The starting design is a 70-residue minibinder that rests on a Knr4/Smi1-like domain-containing protein from Bacillaceae. Its second helix makes most of the contact, with the first helix alongside.

Target: MNNYITWKYREEEVSEAKVVELGQQLGFQLPQDYIDCVKVNGGASVEPESFMAGTIERCFGGLFRYDDEENVDYIVKVYEDYQPSLPEKIFPFADDPAGNLICFDYSSSETNPFIVFWDHEGAWEKEAIMEEEGLTSEEAEVYMREQLTYVAASFTELLESLRDSEG

Starting binder: MKKETAEKLISILERAIAILMGQVVEVREIEKNSGGEDADMAHEIWKILKFLVRSAIVARLYVRSLKRPR

Predicted complex (target, then binder):
């Protein structure tokens, strides 16, 4: 790969089996390039940290963790906290410093997800959207997907795109 | 939950999020402009502030889910 990146402040390593198990528990088949990274770099931030989501420069905050179920960054807890506000087939694997999420999007493939950025500012839970906007479940889902912006075709491509902030 | 109450709580949480995000930016600058133990401490504080932002966001999402029609 062309870009040099450094993971900083990584937490405890976990087995690959643990990562696979928790992904399956939440209903997802996680991509192998991500598994290889997160099993040793859980909880870490990265340098360089900037990437583009559409036309907006965003910041990679840190990877969620698979090792400590009482930790605030534990993947099951993070998923449970956000799942009511996430579109279907979206798995959050990292955050940014402003509480937004970097996610796998499985809408086109159960095994080869692409990467999207989820912005919390316009986000609502599905039931609340349906009630407040008078929408069907299907219409609410379309509304929820408007909070997603395409980032990259894969986890590896995201990492290769990381750069220093322009400003 | 009454719609009026939910709107007031959401407003409070939105203001909290805005303030905390400003602090997250400030401490990140300290971290990046520091070295050694100072950078490590700024990183720990940055993680704490990020969690507070997340907590306020999750609370806001939850309050939004409890609004009742009039």
């Amino acid at each position: 790969m062309n870009n040099y990146i450094t993971w900083k402040y990584r937490e405890e390593e976990v087995s690959e089996a643990k990562v696979v198990e928790l992904g399956q528990q939440l209903g997802f088949q996680l991509p192998q390039d991500y598994i290889d990274c997160v099993k040793v770099n859980g909880g870490a931030s990265v340098e360089p940290e900037s990437f583009m989501a559409g036309t907006i420069e965003r910041c990679f905050g840190g990877l969620f963790r698979y090792d400590d179920e009482e930790n605030v960054d534990y993947i099951v807890k993070v998923y449970e906290d956000y799942q009511p506000s996430l579109p279907e087939k979206i798995f959050p694997f990292a955050d940014d410093p402003a509480g937004n999420l970097i996610c796998f999007d499985y809408s086109s493939s159960e095994t080869n997800p692409f990467i999207v950025f989820w912005d919390h500012e316009g986000a609502w839970e599905k039931e609340a959207i349906m009630e407040e906007e008078g929408l069907t479940s299907e219409e609410a889902e379309v509304y929820m997907r408007e909070q997603l912006t395409y980032v990259a075709a894969s986890f590896t491509e995201l990492l290769e795109s990381l750069r220093d902030s322009e400003g | 939950m009454k719609k009026e109450t939910a709107e007031k709580l959401i407003s409070i949480l939105e203001r909290a999020i805005a303030i905390l995000m400003g602090q997250v930016v400030e401490v990140r600058e300290i971290e990046k402009n520091s070295g050694g133990e100072d950078a490590d401490m700024a990183h720990e504080i940055w993680k704490i502030l990020k969690f507070l932002v997340r907590s306020a966001i999750v609370a806001r999402l939850y309050v939004r889910s409890l609004k009742r029609p009039r």

All structures and binding effects described here are computed predictions rather than measurements. Each step mutates the parent, the best binder so far.

## Position 39

Binder A39, in the second helix, only grazes target Y9. What does A39→L do? Computed binding goes down. Leucine also just brushes Y9, and the contacts do not explain the decline.

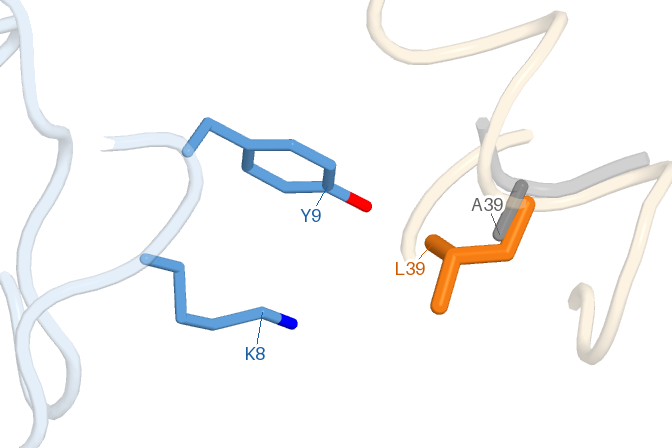
A39→L near target K8 and Y9, with the old side chain gray, the new one orange and target residues blue. Dashes in these pictures mark polar contacts in a single prediction; some don't hold up in repeat predictions, and the text doesn't count them.

## Position 21

M21, in the first helix, lies against target A98. How does M21→E fare? It is predicted to weaken binding greatly. No reliable pose emerges, perhaps because a charge is costly to bury against a nonpolar patch.

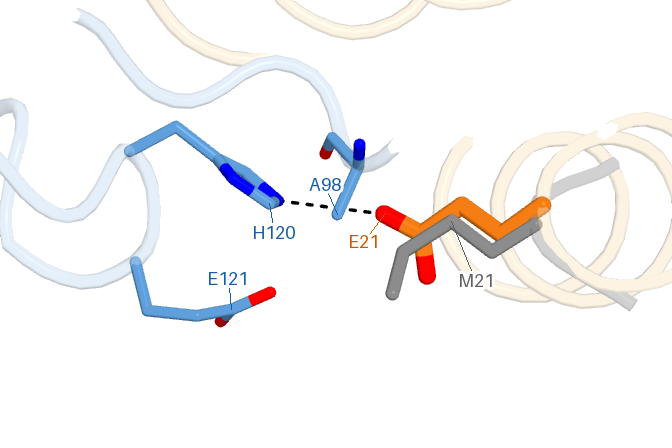
M21→E with target A98, H120 and E121.

## Position 57

What happens with I57→L, where the second helix meets target G99 and H120? The predicted effect is negative. Leucine keeps those partners, but binder R60 loses its hydrogen bond to the H120 backbone and its salt bridge to target E121. The altered branching may shift the local fit.

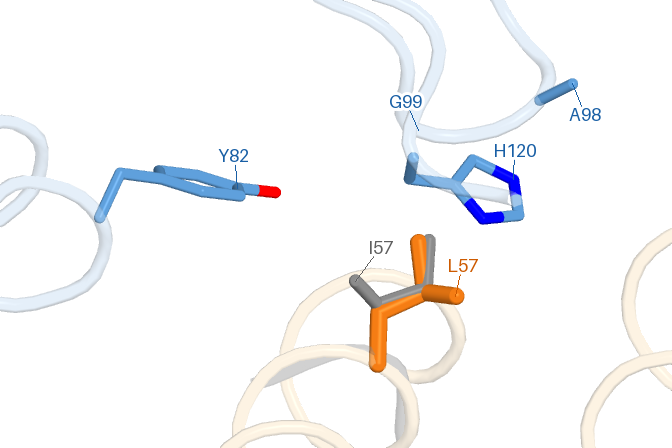
I57→L beside target G99 and H120.

## Position 61

One turn along, L61 nestles against target S85 and A123. Where does L61→K leave us? It comes out behind in the prediction. Lysine hydrogen-bonds to target S85 and the D81 backbone, while binder S65 loses contact with target E125. The polar bonds apparently do not repay the lost packing.

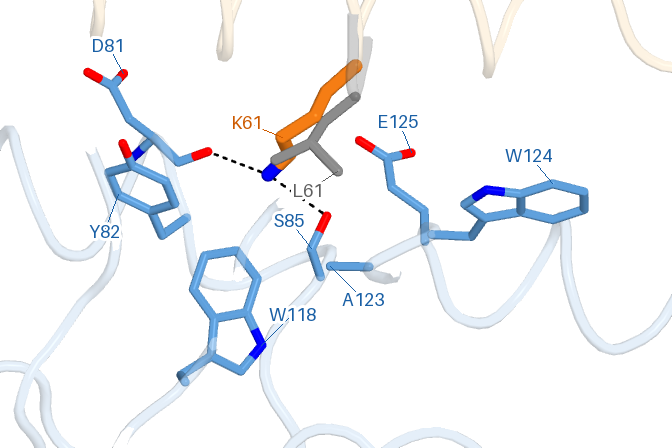
L61→K among target D81, S85, A123 and E125.

## Position 67

K67, in the binder's tail, forms a salt bridge with target E132. Does reversing the charge with K67→D matter? Computed binding is about the same. Aspartate finds no lasting partner, suggesting the bridge contributes little.

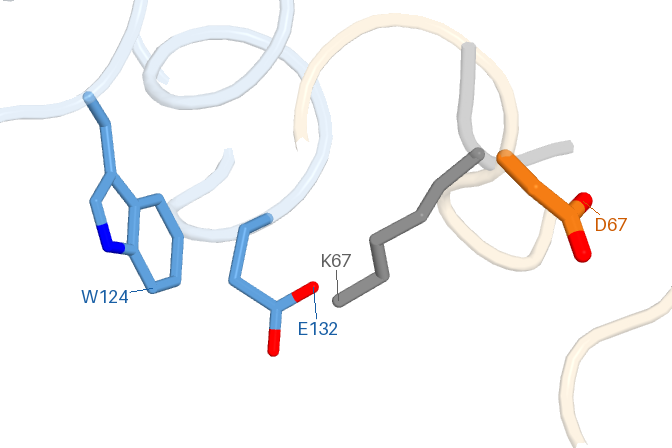
K67→D near target W124 and E132.

## Position 47

K47, in the second helix, pairs with target E11. What follows from K47→Q? This mutation is expected to reduce affinity. Glutamine merely skims target G43 and D73, and binder K50 stops packing against target P97. The positive charge probably helps secure this stretch of helix.

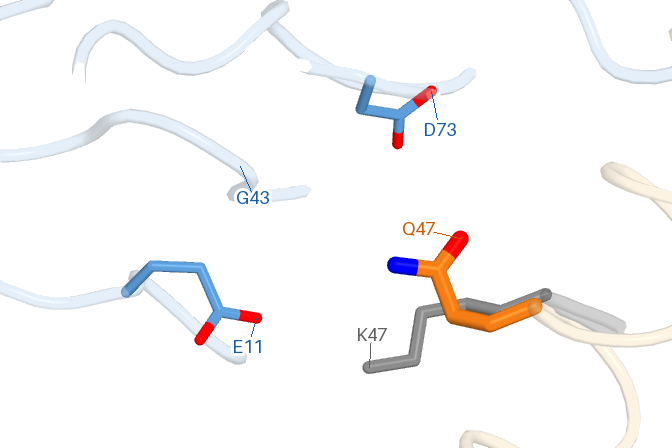
K47→Q with target E11, G43 and D73.

## Position 46

Next door, W46 covers target G61 and P97. What should we expect of W46→L? Computed binding falls. Leucine makes no stable contact, and although binder P69 now reaches target E132, binder K50, R60 and L61 each lose an interaction. A broad ring seems to suit this glycine and proline surface.

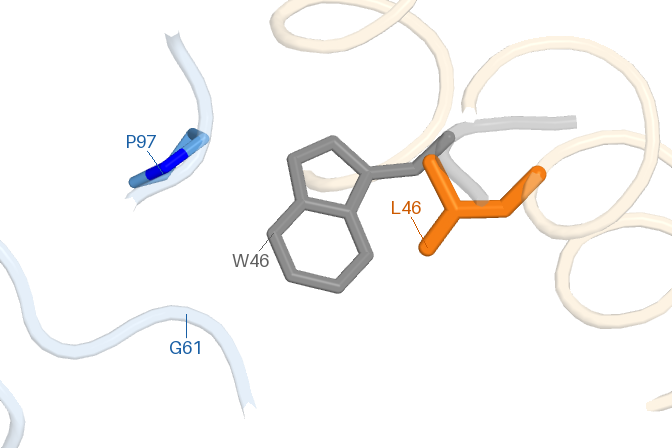
W46→L facing target G61 and P97.

## Position 54

R54, midway along the second helix, hydrogen-bonds to the target's V72 backbone, pairs with its D73 and leans on its Y82. How does R54→L compare? It is predicted to weaken binding. Leucine packs against target V72 and G99, and neighboring binder residues gain packing, but this apparently cannot replace arginine's polar bonds.

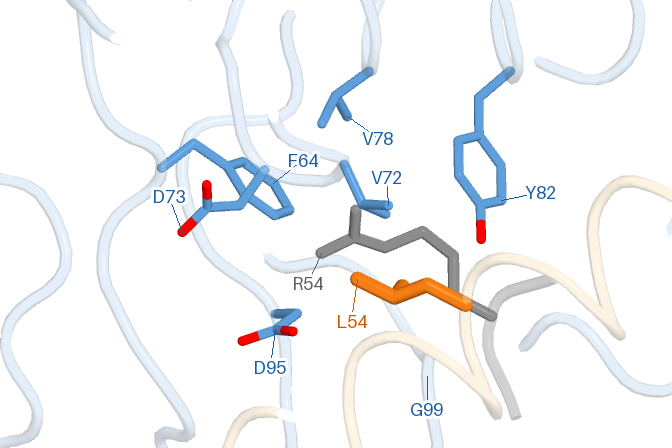
R54→L among target V72, D73, Y82 and G99.

## Position 70

The binder's terminal R70 has no persistent partner on the target. What does R70→N bring? The predicted effect is roughly neutral. Asparagine is equally unengaged, and the starting design remains the parent.

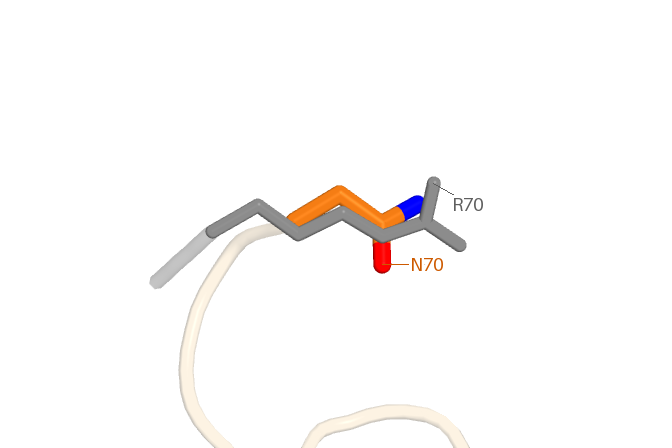
R70→N, with the old binder laid onto the new pose and no target residue near enough to draw.

## Position 54 again

What if R54→N puts a small polar group where arginine meets target V72, D73 and Y82? Computed binding drops sharply. Asparagine scarcely reaches target Y82, D95 and G99. It likely offers neither arginine's reach and charge nor leucine's partial compensation through packing.

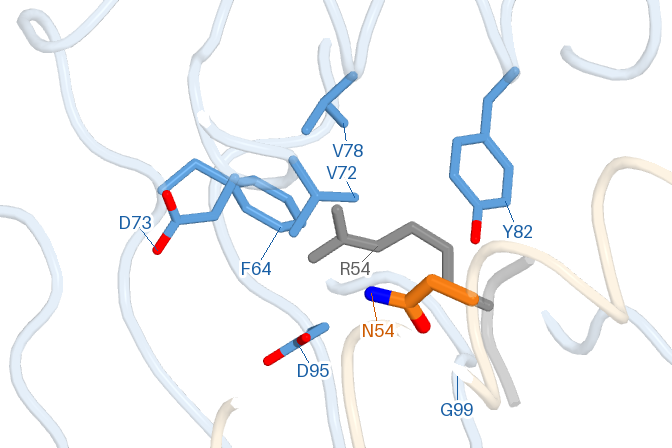
R54→N among target V72, D73, Y82, D95 and G99.

## Position 51

F51, in the second helix, rests on target V72. Which way does F51→I move the prediction? The variant comes out behind. Isoleucine still meets V72, but binder W46 loses contact with target G61, so phenylalanine may help position the helix.

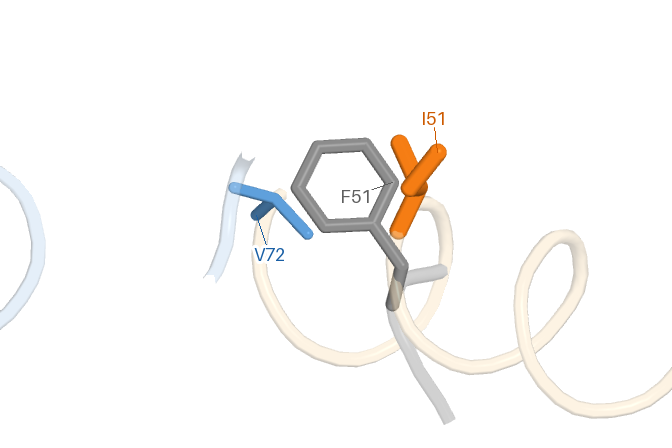
F51→I against target V72.

## Position 46 again

And W46→I, at the tryptophan lying over target G61 and P97? The predicted effect is strongly negative. The binder cannot be placed with confidence. Like leucine, isoleucine lacks the ring, and its branching near the backbone may also suit the helix less well.

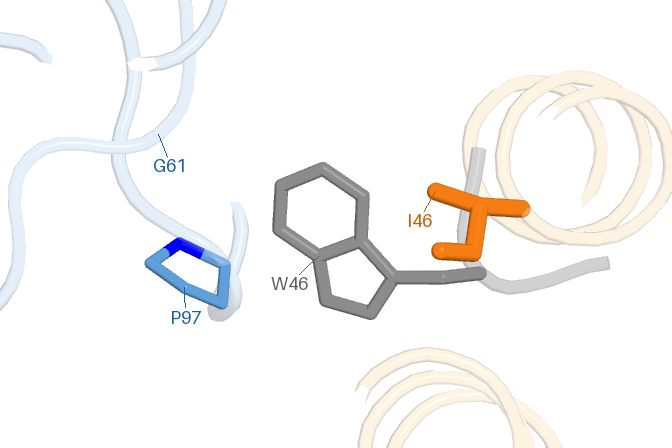
W46→I with target G61 and P97.

## Position 43

H43, early in the second helix, sits against target Y9. What comes of H43→W? Affinity is expected to decrease. Tryptophan contacts target Y9 and S45, and binder E31 engages target K8 and Y9. However, binder D40 loses its hydrogen bond to Y9, and binder K50 leaves target P97. The larger ring may displace interactions worth more than those it adds.

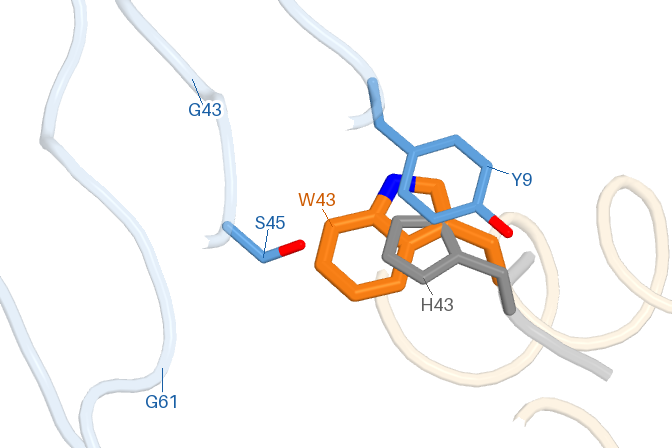
H43→W beside target Y9 and S45.

## Position 62

Y62, late in the second helix, makes only glancing contact with target E125. What does Y62→R do? Computed binding goes up, and this variant becomes the parent. Arginine forms a salt bridge with E125, and that charge pairing is the likely source of the gain.

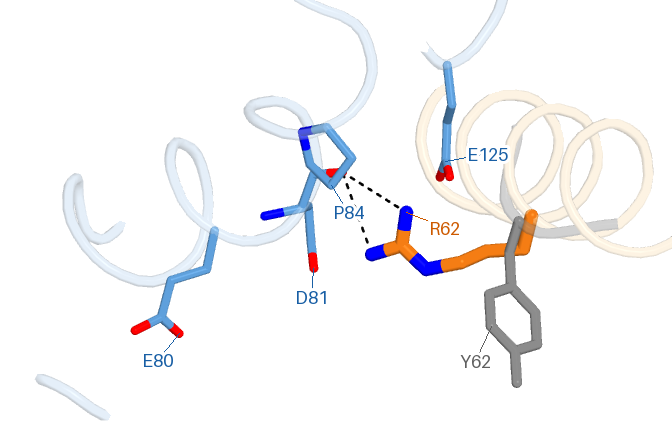
Y62→R near target E80, D81 and E125.

## Position 43 again

With R62 in place, how does H43→L fare where histidine touches target Y9? It comes out far behind in the prediction. Leucine still contacts Y9, and binder E31 gains a hydrogen bond to it. As with tryptophan, the D40 bond and K50 packing disappear, and now binder W46 also loses target G61. Histidine's size and polarity may keep these neighbors seated.

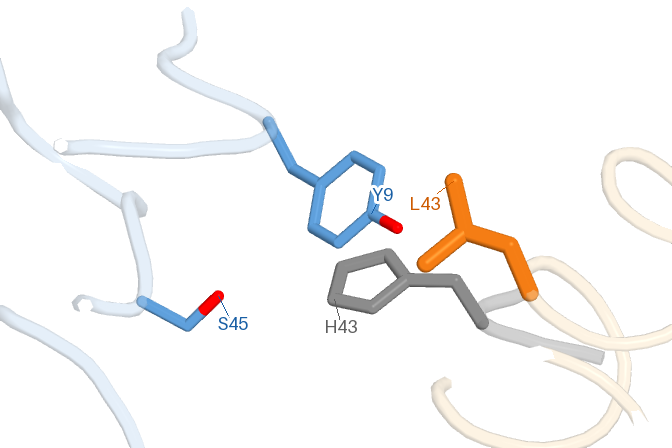
H43→L beside target Y9 and S45.

## Position 17

I17, in the first helix, has no regular contact with the target. What is the effect of I17→Y? It is predicted to strengthen binding, so the mutation is kept. Tyrosine packs against target H120 and hydrogen-bonds to both H120 and the target's A98 backbone. These additions appear to outweigh the lost bridge between binder R60 and target E121.

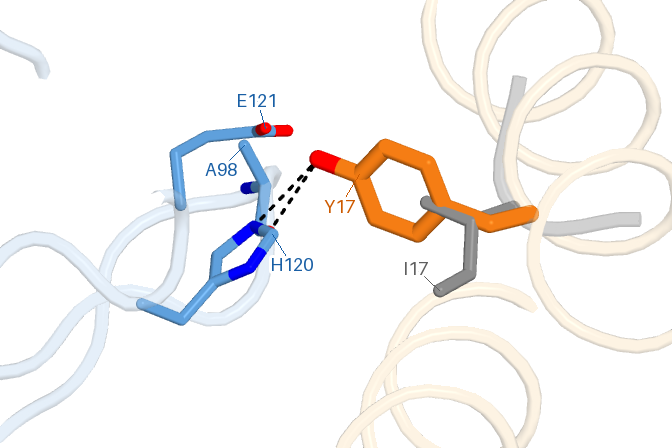
I17→Y with target A98, H120 and E121.

## What the predictions favor

The best design in the series is I17→Y + Y62→R, far ahead of the start in computed binding and with a confidently predicted interface.

Final binder: MKKETAEKLISILERAYAILMGQVVEVREIEKNSGGEDADMAHEIWKILKFLVRSAIVARLRVRSLKRPR

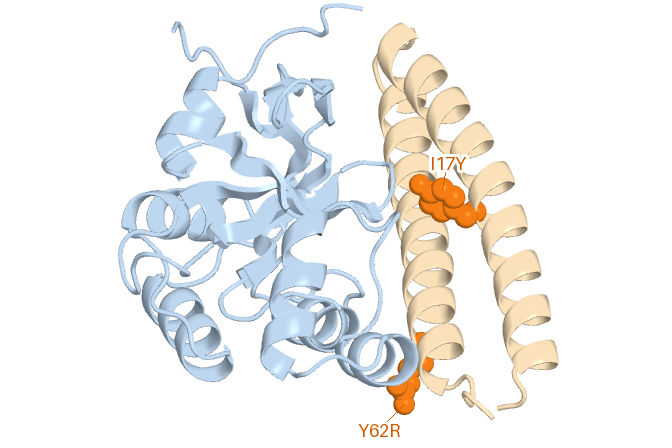
The final complex, with the target pale blue, the binder pale orange and the side chains of I17→Y + Y62→R as orange spheres.

So what does this target want? The predictions favor a second helix carrying a broad aromatic, W46, over target G61 and P97, and a long cation, R54, reaching target V72 and D73. They prefer histidine at binder position 43 and the hydrophobic shapes of binder F51, I57 and L61. Positive charges at binder positions 47 and 62 suit target E11 and E125. On the first helix, nonpolar M21 and the ring and hydroxyl of Y17 fit the patch around target A98 and H120.

The changes most disfavored are an acid at binder position 21, leucine at 43, isoleucine at 46 and asparagine at 54. The other replacements tried at 43, 46 and 54 also lower computed binding, as does leucine at 39. The tail tolerates the mutations tried at 67 and 70, whereas along the helices, new contacts have to be weighed against those they disturb.